Researcher: The target is a bacterial polymerase nucleotidyl transferase domain-containing protein: MSIVTNTRNVGGFWETSLQRVLMFLAGNPEAEFYDREVSAKSGISRSAANYALRRLAALGWVSAEKKGRMVFYRASLENPVIRQIKVLDTVIRLKPGIARLAPLAERITLYGSAAEGRDLPDSDIDLLVLSNRPEEARKRASGFPRKCQVLVHEPVAWAGLAKQKPVFFNEVERGIVLWRR

The starting design is a 63-residue minibinder: MEDKEIIKSVAELLRNNKRIAFGKYKDDEIYTRSFIKDFFEILFGIDLDDDDIDEVLKIIKER

Modelled complex:
């Protein structure tokens, strides 16, 4: 099955050994792992993990550091490629929920650390939903995973927050618009 | 989803985050073209030719 076919399906998106290793490291930024740890935690053979790690390091997407007899690999949030990959993964994972919420929304925006690709494993995924039917939108948003923090406002109420909470308002407006009517 | 649709959607995401994707190397044509080729190959299994890379760059630069 081609990787392109799988990329259309959220549940099967990151299926190659190379992709699994990359997403494991990007999902645990700044942590260091050697090849056997990556193999065990990514569910792939040691040879596949070693190949993937060496290739990602050769591309400069992950770092490799020799510590004694072992080589440790790390994805860094200082690397813009890693941040972009994290944003992409988040957007892909959110697509089904966004599609379900879109009929009730004027705009759906990803903001916060996830929108910048700086989220850590325990970080929330922050969403703003502008809706003319806010109670219905909140009820449907409860179907998002627990780590998703979905804030719902009517558009006029949100526009009014520009004066009352300008720092927060501007953070959201710098985010990524995932849906717009 | 056809490859062209994937290429366009990903290019639009990169446009929205181009400072993230290219950083200080944004004006280095060799780096940016190589990055785009590797990015699509590794993440989507799409082997971009030069015309595809040109189209991605065109979309990224639109504002």

Where do they meet?

Modeller: On a largely helical, hydrophobic surface. The binder's first helix lies against target Arg83, Gln84 and Leu88, while its second reaches target Phe13, Trp14, Leu18, Leu59 and Trp61. All structures and outcomes here are computed, and none comes from an assay. Each variant is compared with the baseline, the best design so far.

Researcher: What does Glu41Ser do in the binder's second helix?

Modeller: It is predicted to weaken binding. Glu41 forms a salt bridge with target Arg55, and with serine no reliable pose emerges. A short, neutral side chain probably cannot replace that charge pairing.

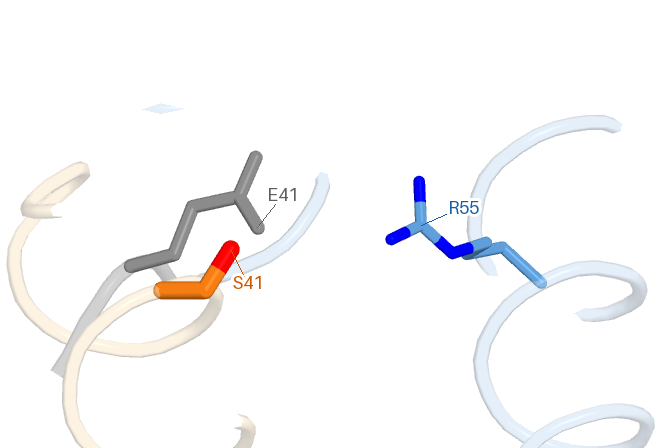
Glu41Ser near target Arg55, with the old side chain in gray, the new one in orange and target residues in blue. Each close-up shows one of several predicted models, with close polar atoms joined by dashes; the text goes by what most predictions agree on, which may be fewer bonds.

Researcher: And Glu2Ser, at the start of the first helix?

Modeller: Computed binding is essentially unchanged. Neither side chain makes lasting contact with the target, so the baseline keeps Glu2.

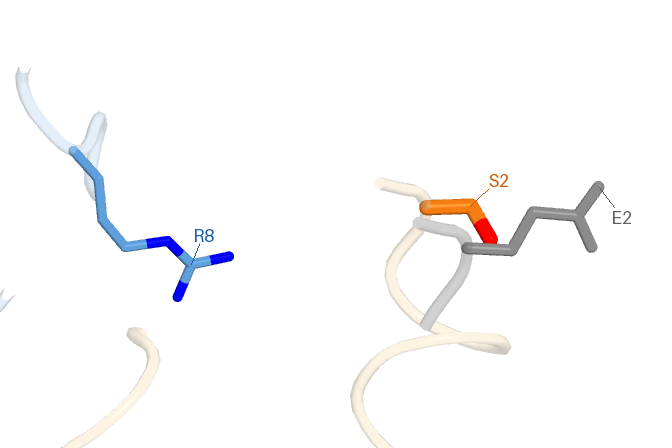
Glu2Ser, shown with target Arg8.

Researcher: How does Ile6Phe fare, further along that helix?

Modeller: It is inferior by the score. Ile6 has no stable target contact, and the phenylalanine variant cannot be placed confidently. The contacts do not explain why.

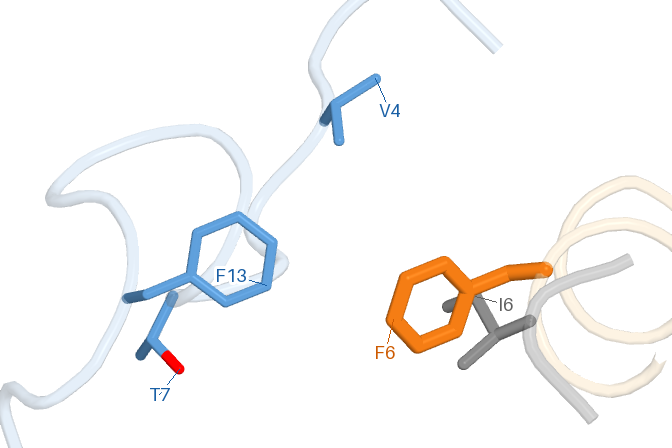
Ile6Phe with target Val4, Thr7 and Phe13.

Researcher: What about Phe44Tyr in the second helix?

Modeller: Computed binding goes down. Phe44 rests against target Phe13 and Leu88, whereas tyrosine leaves the pose uncertain. Its added hydroxyl may be poorly accommodated among those nonpolar neighbours.

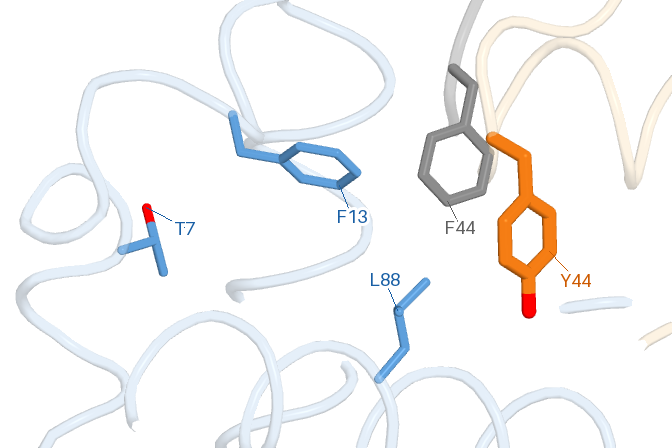
Phe44Tyr with target Thr7, Phe13 and Leu88.

Researcher: What happens with Asn16His in the first helix?

Modeller: It is predicted to strengthen binding greatly. Asn16 has no persistent partner, but histidine lies against target Gly175 and Ile176 and hydrogen-bonds to their backbone. Binder Leu13 also gains contact with Ile176. The ring offers both a flat surface and polar nitrogens, which probably suits this accessible stretch of backbone. His16 enters the baseline.

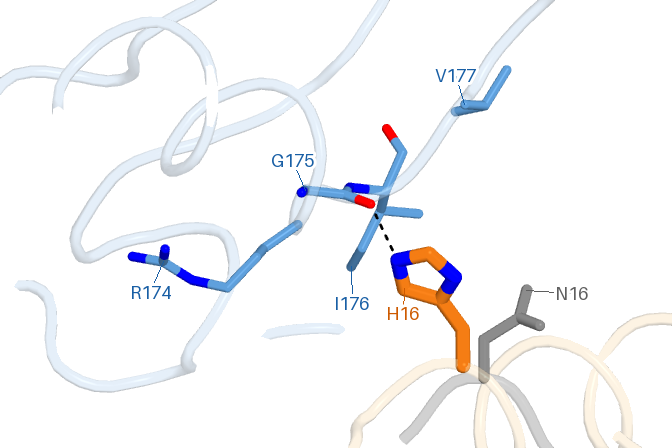
Asn16His with target Arg174, Gly175, Ile176 and Val177.

Researcher: And Ile20Asp, a turn further on?

Modeller: This variant is expected to be a stronger binder. In the current baseline Ile20 only grazes target Pro80, and aspartate has no consistent contact. The pose shifts, however: binder Val10 meets target Ile3, binder Asn17 meets target Val87, and binder Ile30 meets target Pro80. The gain may come from this repositioning, even though binder Glu41 loses its salt bridge. Asp20 is carried forward.

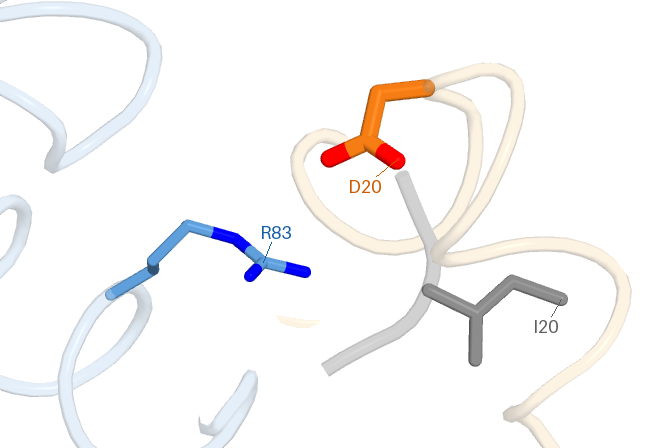
Ile20Asp near target Arg83, with the old binder laid onto the new pose.

Researcher: What about Ile6Arg with Ser9Arg, both in the first helix?

Modeller: The pair is expected to be a weaker binder. Position 6 stays marginal, brushing target Ile3 before and after. Arg9 keeps serine's contact with Ile3 and adds target Met1, but binder Leu13 loses target Val87. Two positive charges may suit these uncharged neighbours poorly, though neither mutation can be singled out.

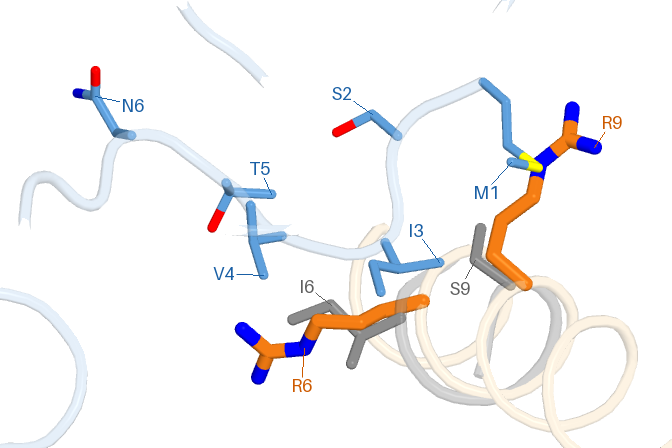
Ile6Arg and Ser9Arg with target residues Met1 through Asn6.

Researcher: And Ile6Phe with Ala21Leu, in the same helix?

Modeller: Computed binding goes up. Where Ile6 only skims the target, Phe6 settles against target Ile3 and Phe13. Leu21 reaches target Pro80, Val81 and Gln84, where alanine has no regular contact. The pose moves again, giving up the new contacts of binder Val10, Asn17 and Ile30. In return, binder Asp20 forms a salt bridge with target Arg83, while binder Phe39 and Ile42 gain target Gln84 and Leu59, respectively.

Both larger side chains plausibly add hydrophobic packing. Ile6Phe alone fares worse on the starting design, so its effect may depend on context, and the credit cannot be divided. Both mutations join the baseline.

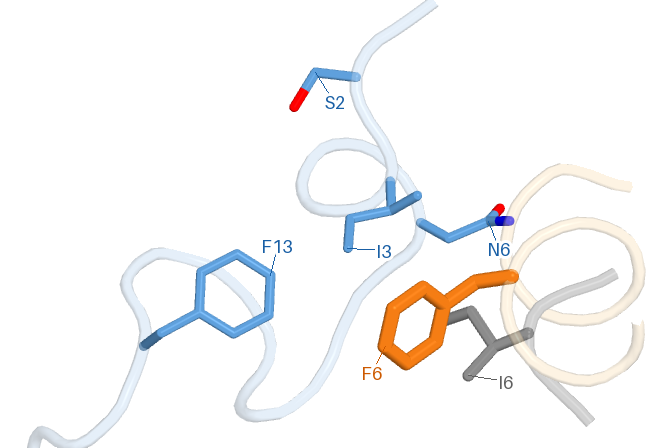
Ile6Phe with target Ser2, Ile3, Asn6 and Phe13.

Researcher: What does Leu43Ala do in the second helix?

Modeller: It is predicted to weaken binding sharply. Leu43 contacts target Trp14 and Ile85. Alanine keeps Trp14 and the backbone hydrogen bond to target Gln19, but loses Ile85. Binder Phe39 picks up that contact, yet this apparently cannot replace leucine's nonpolar bulk.

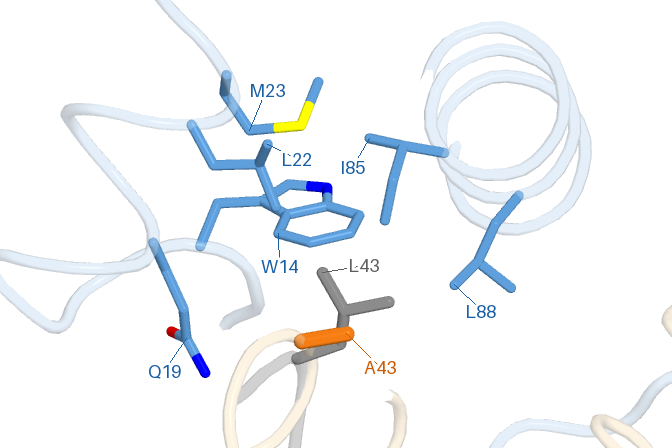
Leu43Ala with target Trp14, Gln19, Leu22, Met23, Ile85 and Leu88.

Researcher: How about Asp3Phe with His16Ala, in the first helix?

Modeller: That variant is far inferior by the score, with no dependable pose. It removes Asp3's salt bridge to target Arg8 and the His16 ring, which now hydrogen-bonds to the backbone of target Arg174 and lies on Gly175 and Ile176. The earlier gain from histidine makes its loss a likely contributor, but the pair does not isolate it.

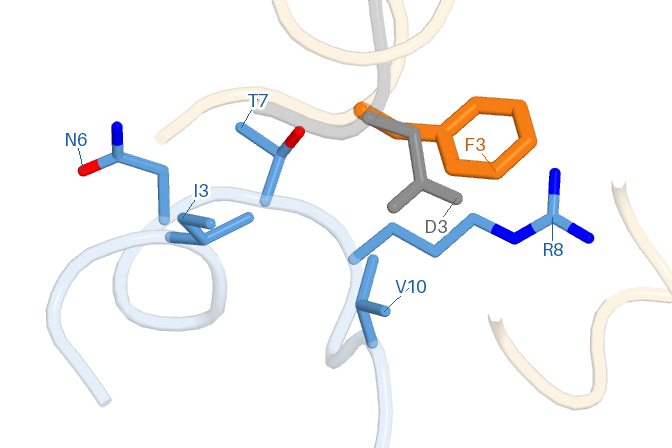
Asp3Phe with target Ile3, Asn6, Thr7, Arg8 and Val10.

Researcher: And Met1Ala at the binder's tip, with Ile42Arg in the second helix?

Modeller: Computed binding goes down steeply, and the placement becomes uncertain. Met1 has no lasting target contact, whereas Ile42 nestles among target Leu18, Leu59 and Trp61, with a backbone hydrogen bond to target Gln19. A charge in that hydrophobic patch is the likelier cause, although both mutations come together.

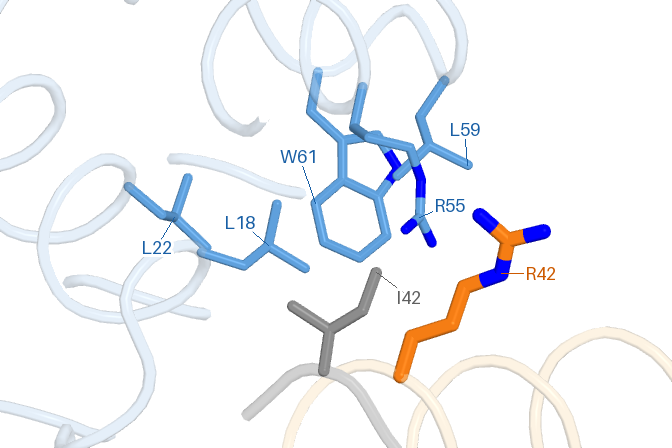
Ile42Arg with target Leu18, Leu22, Arg55, Leu59 and Trp61.

Researcher: What does Asp3Arg do by itself?

Modeller: It is about level by the score. The salt bridge to target Arg8 disappears and arginine finds no stable partner, suggesting that this pairing contributes little. That also points toward His16Ala in the earlier pair, though phenylalanine need not behave like arginine. Asp3 stays.

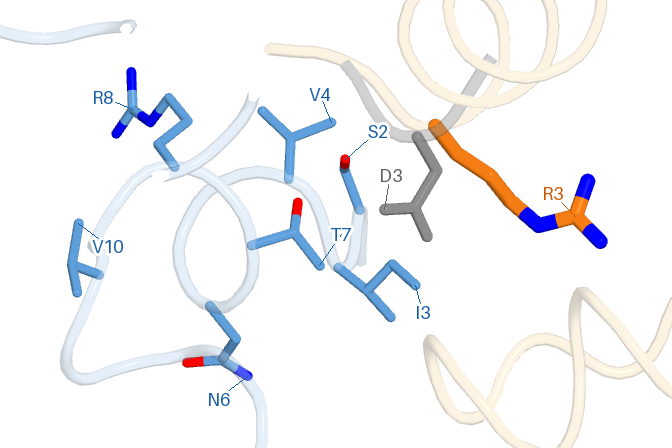
Asp3Arg with nearby target residues, including Ile3, Asn6 and Arg8.

Researcher: What about Glu41Leu with Phe44Ser, in the second helix?

Modeller: This is expected to be a much weaker binder. Position 41 only brushes target Arg55 with either side chain. Phe44 sits against target Phe13, Trp14 and Leu88, while serine merely grazes target Phe13 and Gln19. Binder Leu13 also loses target Val87. The missing aromatic ring is the more plausible cause, though it is not isolated.

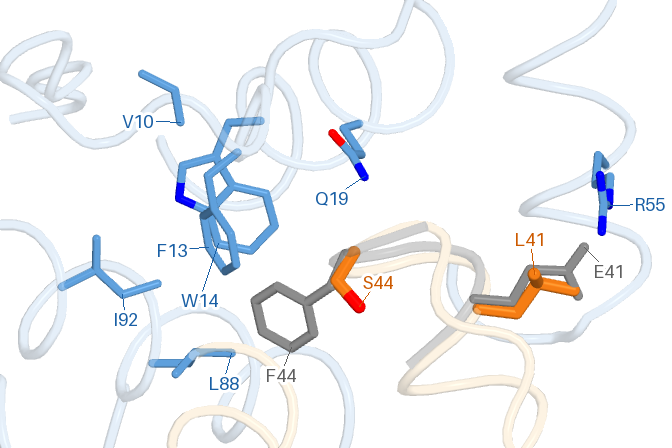
Glu41Leu and Phe44Ser with target residues including Phe13, Trp14, Gln19, Arg55 and Leu88.

Researcher: And Asp38Glu in that helix?

Modeller: Predicted binding holds steady. Both acids lie against target Leu59, so the extra methylene seems to add nothing. The baseline keeps Asp38.

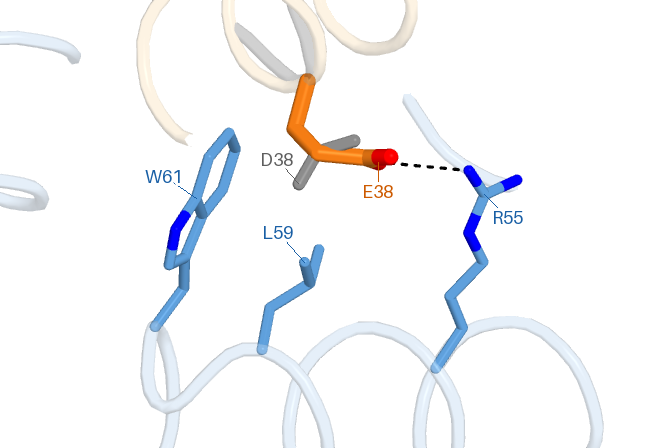
Asp38Glu with target Arg55, Leu59 and Trp61.

Researcher: How does Leu14Met fare in the first helix?

Modeller: Computed binding stays about the same. Methionine touches target Gln84 more lightly than leucine does. Binder Phe39 gains target Ile85 while binder Leu13 loses target Val87, changes that may offset each other. Leu14 remains.

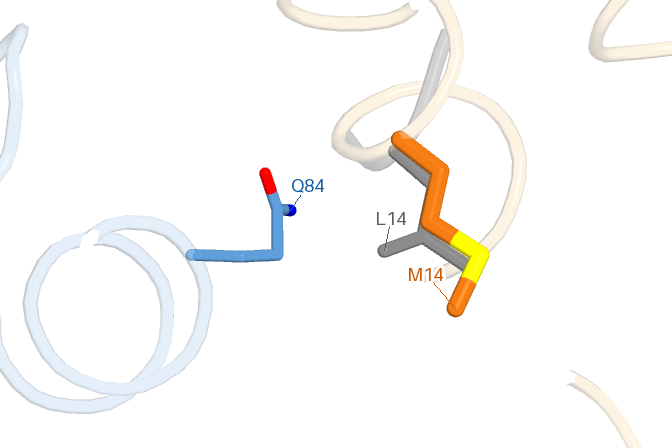
Leu14Met with target Gln84.

Researcher: And Leu13Phe, next to it?

Modeller: It is predicted to weaken binding greatly. Leu13 fits against target Val87, Leu88 and Ile176, and phenylalanine yields no trustworthy pose. Both are hydrophobic, so the ring's size or shape is probably at fault.

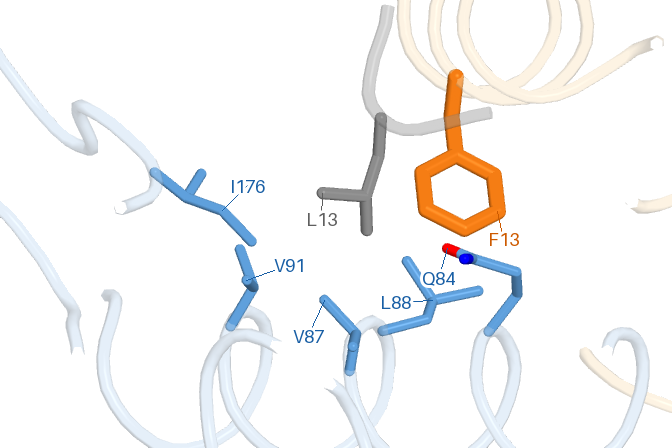
Leu13Phe with target Gln84, Val87, Leu88, Val91 and Ile176.

Researcher: Which design comes out best overall?

Modeller: The one carrying Ile6Phe, Asn16His, Ile20Asp and Ala21Leu. It has a confidently modelled interface and is expected to be a far stronger binder than the starting design.

Its sequence is: MEDKEFIKSVAELLRHNKRDLFGKYKDDEIYTRSFIKDFFEILFGIDLDDDDIDEVLKIIKER

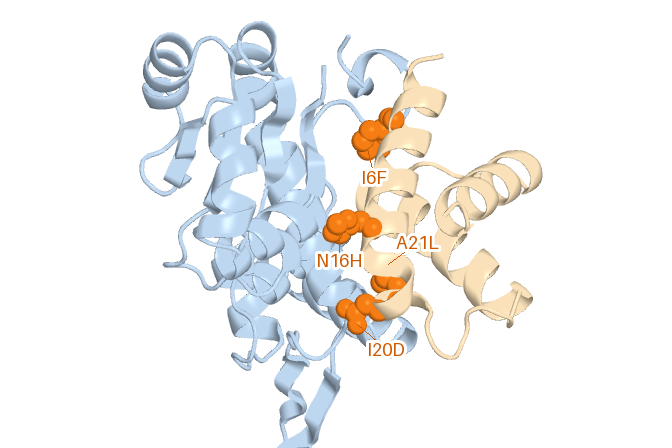
The final complex, with the target pale blue, the binder pale orange and side chains that differ from the start as orange spheres.

Researcher: So what does this target want from a binder?

Modeller: The predictions favor well-fitted hydrophobic side chains on both helices. On the second, that means Ile42 against target Leu18, Leu59 and Trp61, Leu43 against target Trp14 and Ile85, and Phe44 against target Phe13, Trp14 and Leu88. On the first, they favor Leu13 against target Val87, Leu88 and Ile176, with Phe6 and Leu21 as a pair.

Among polar binder residues, they favor histidine at 16, against the target's backbone around Gly175, and aspartate at 20, near target Arg83. Salt bridges vary in value: binder Glu41's seems to matter only in the starting pose, and binder Asp3's appears dispensable. Binder positions 2, 14 and 38 tolerate the modest changes tried.

The predictions argue against a bulky ring at 13, a shortened side chain at 43 or a hydroxyl on the ring at 44. Less certainly, since the evidence comes from paired mutations, they disfavor arginine at 42, serine at 44, alanine at 16, and arginines at 6 and 9 together.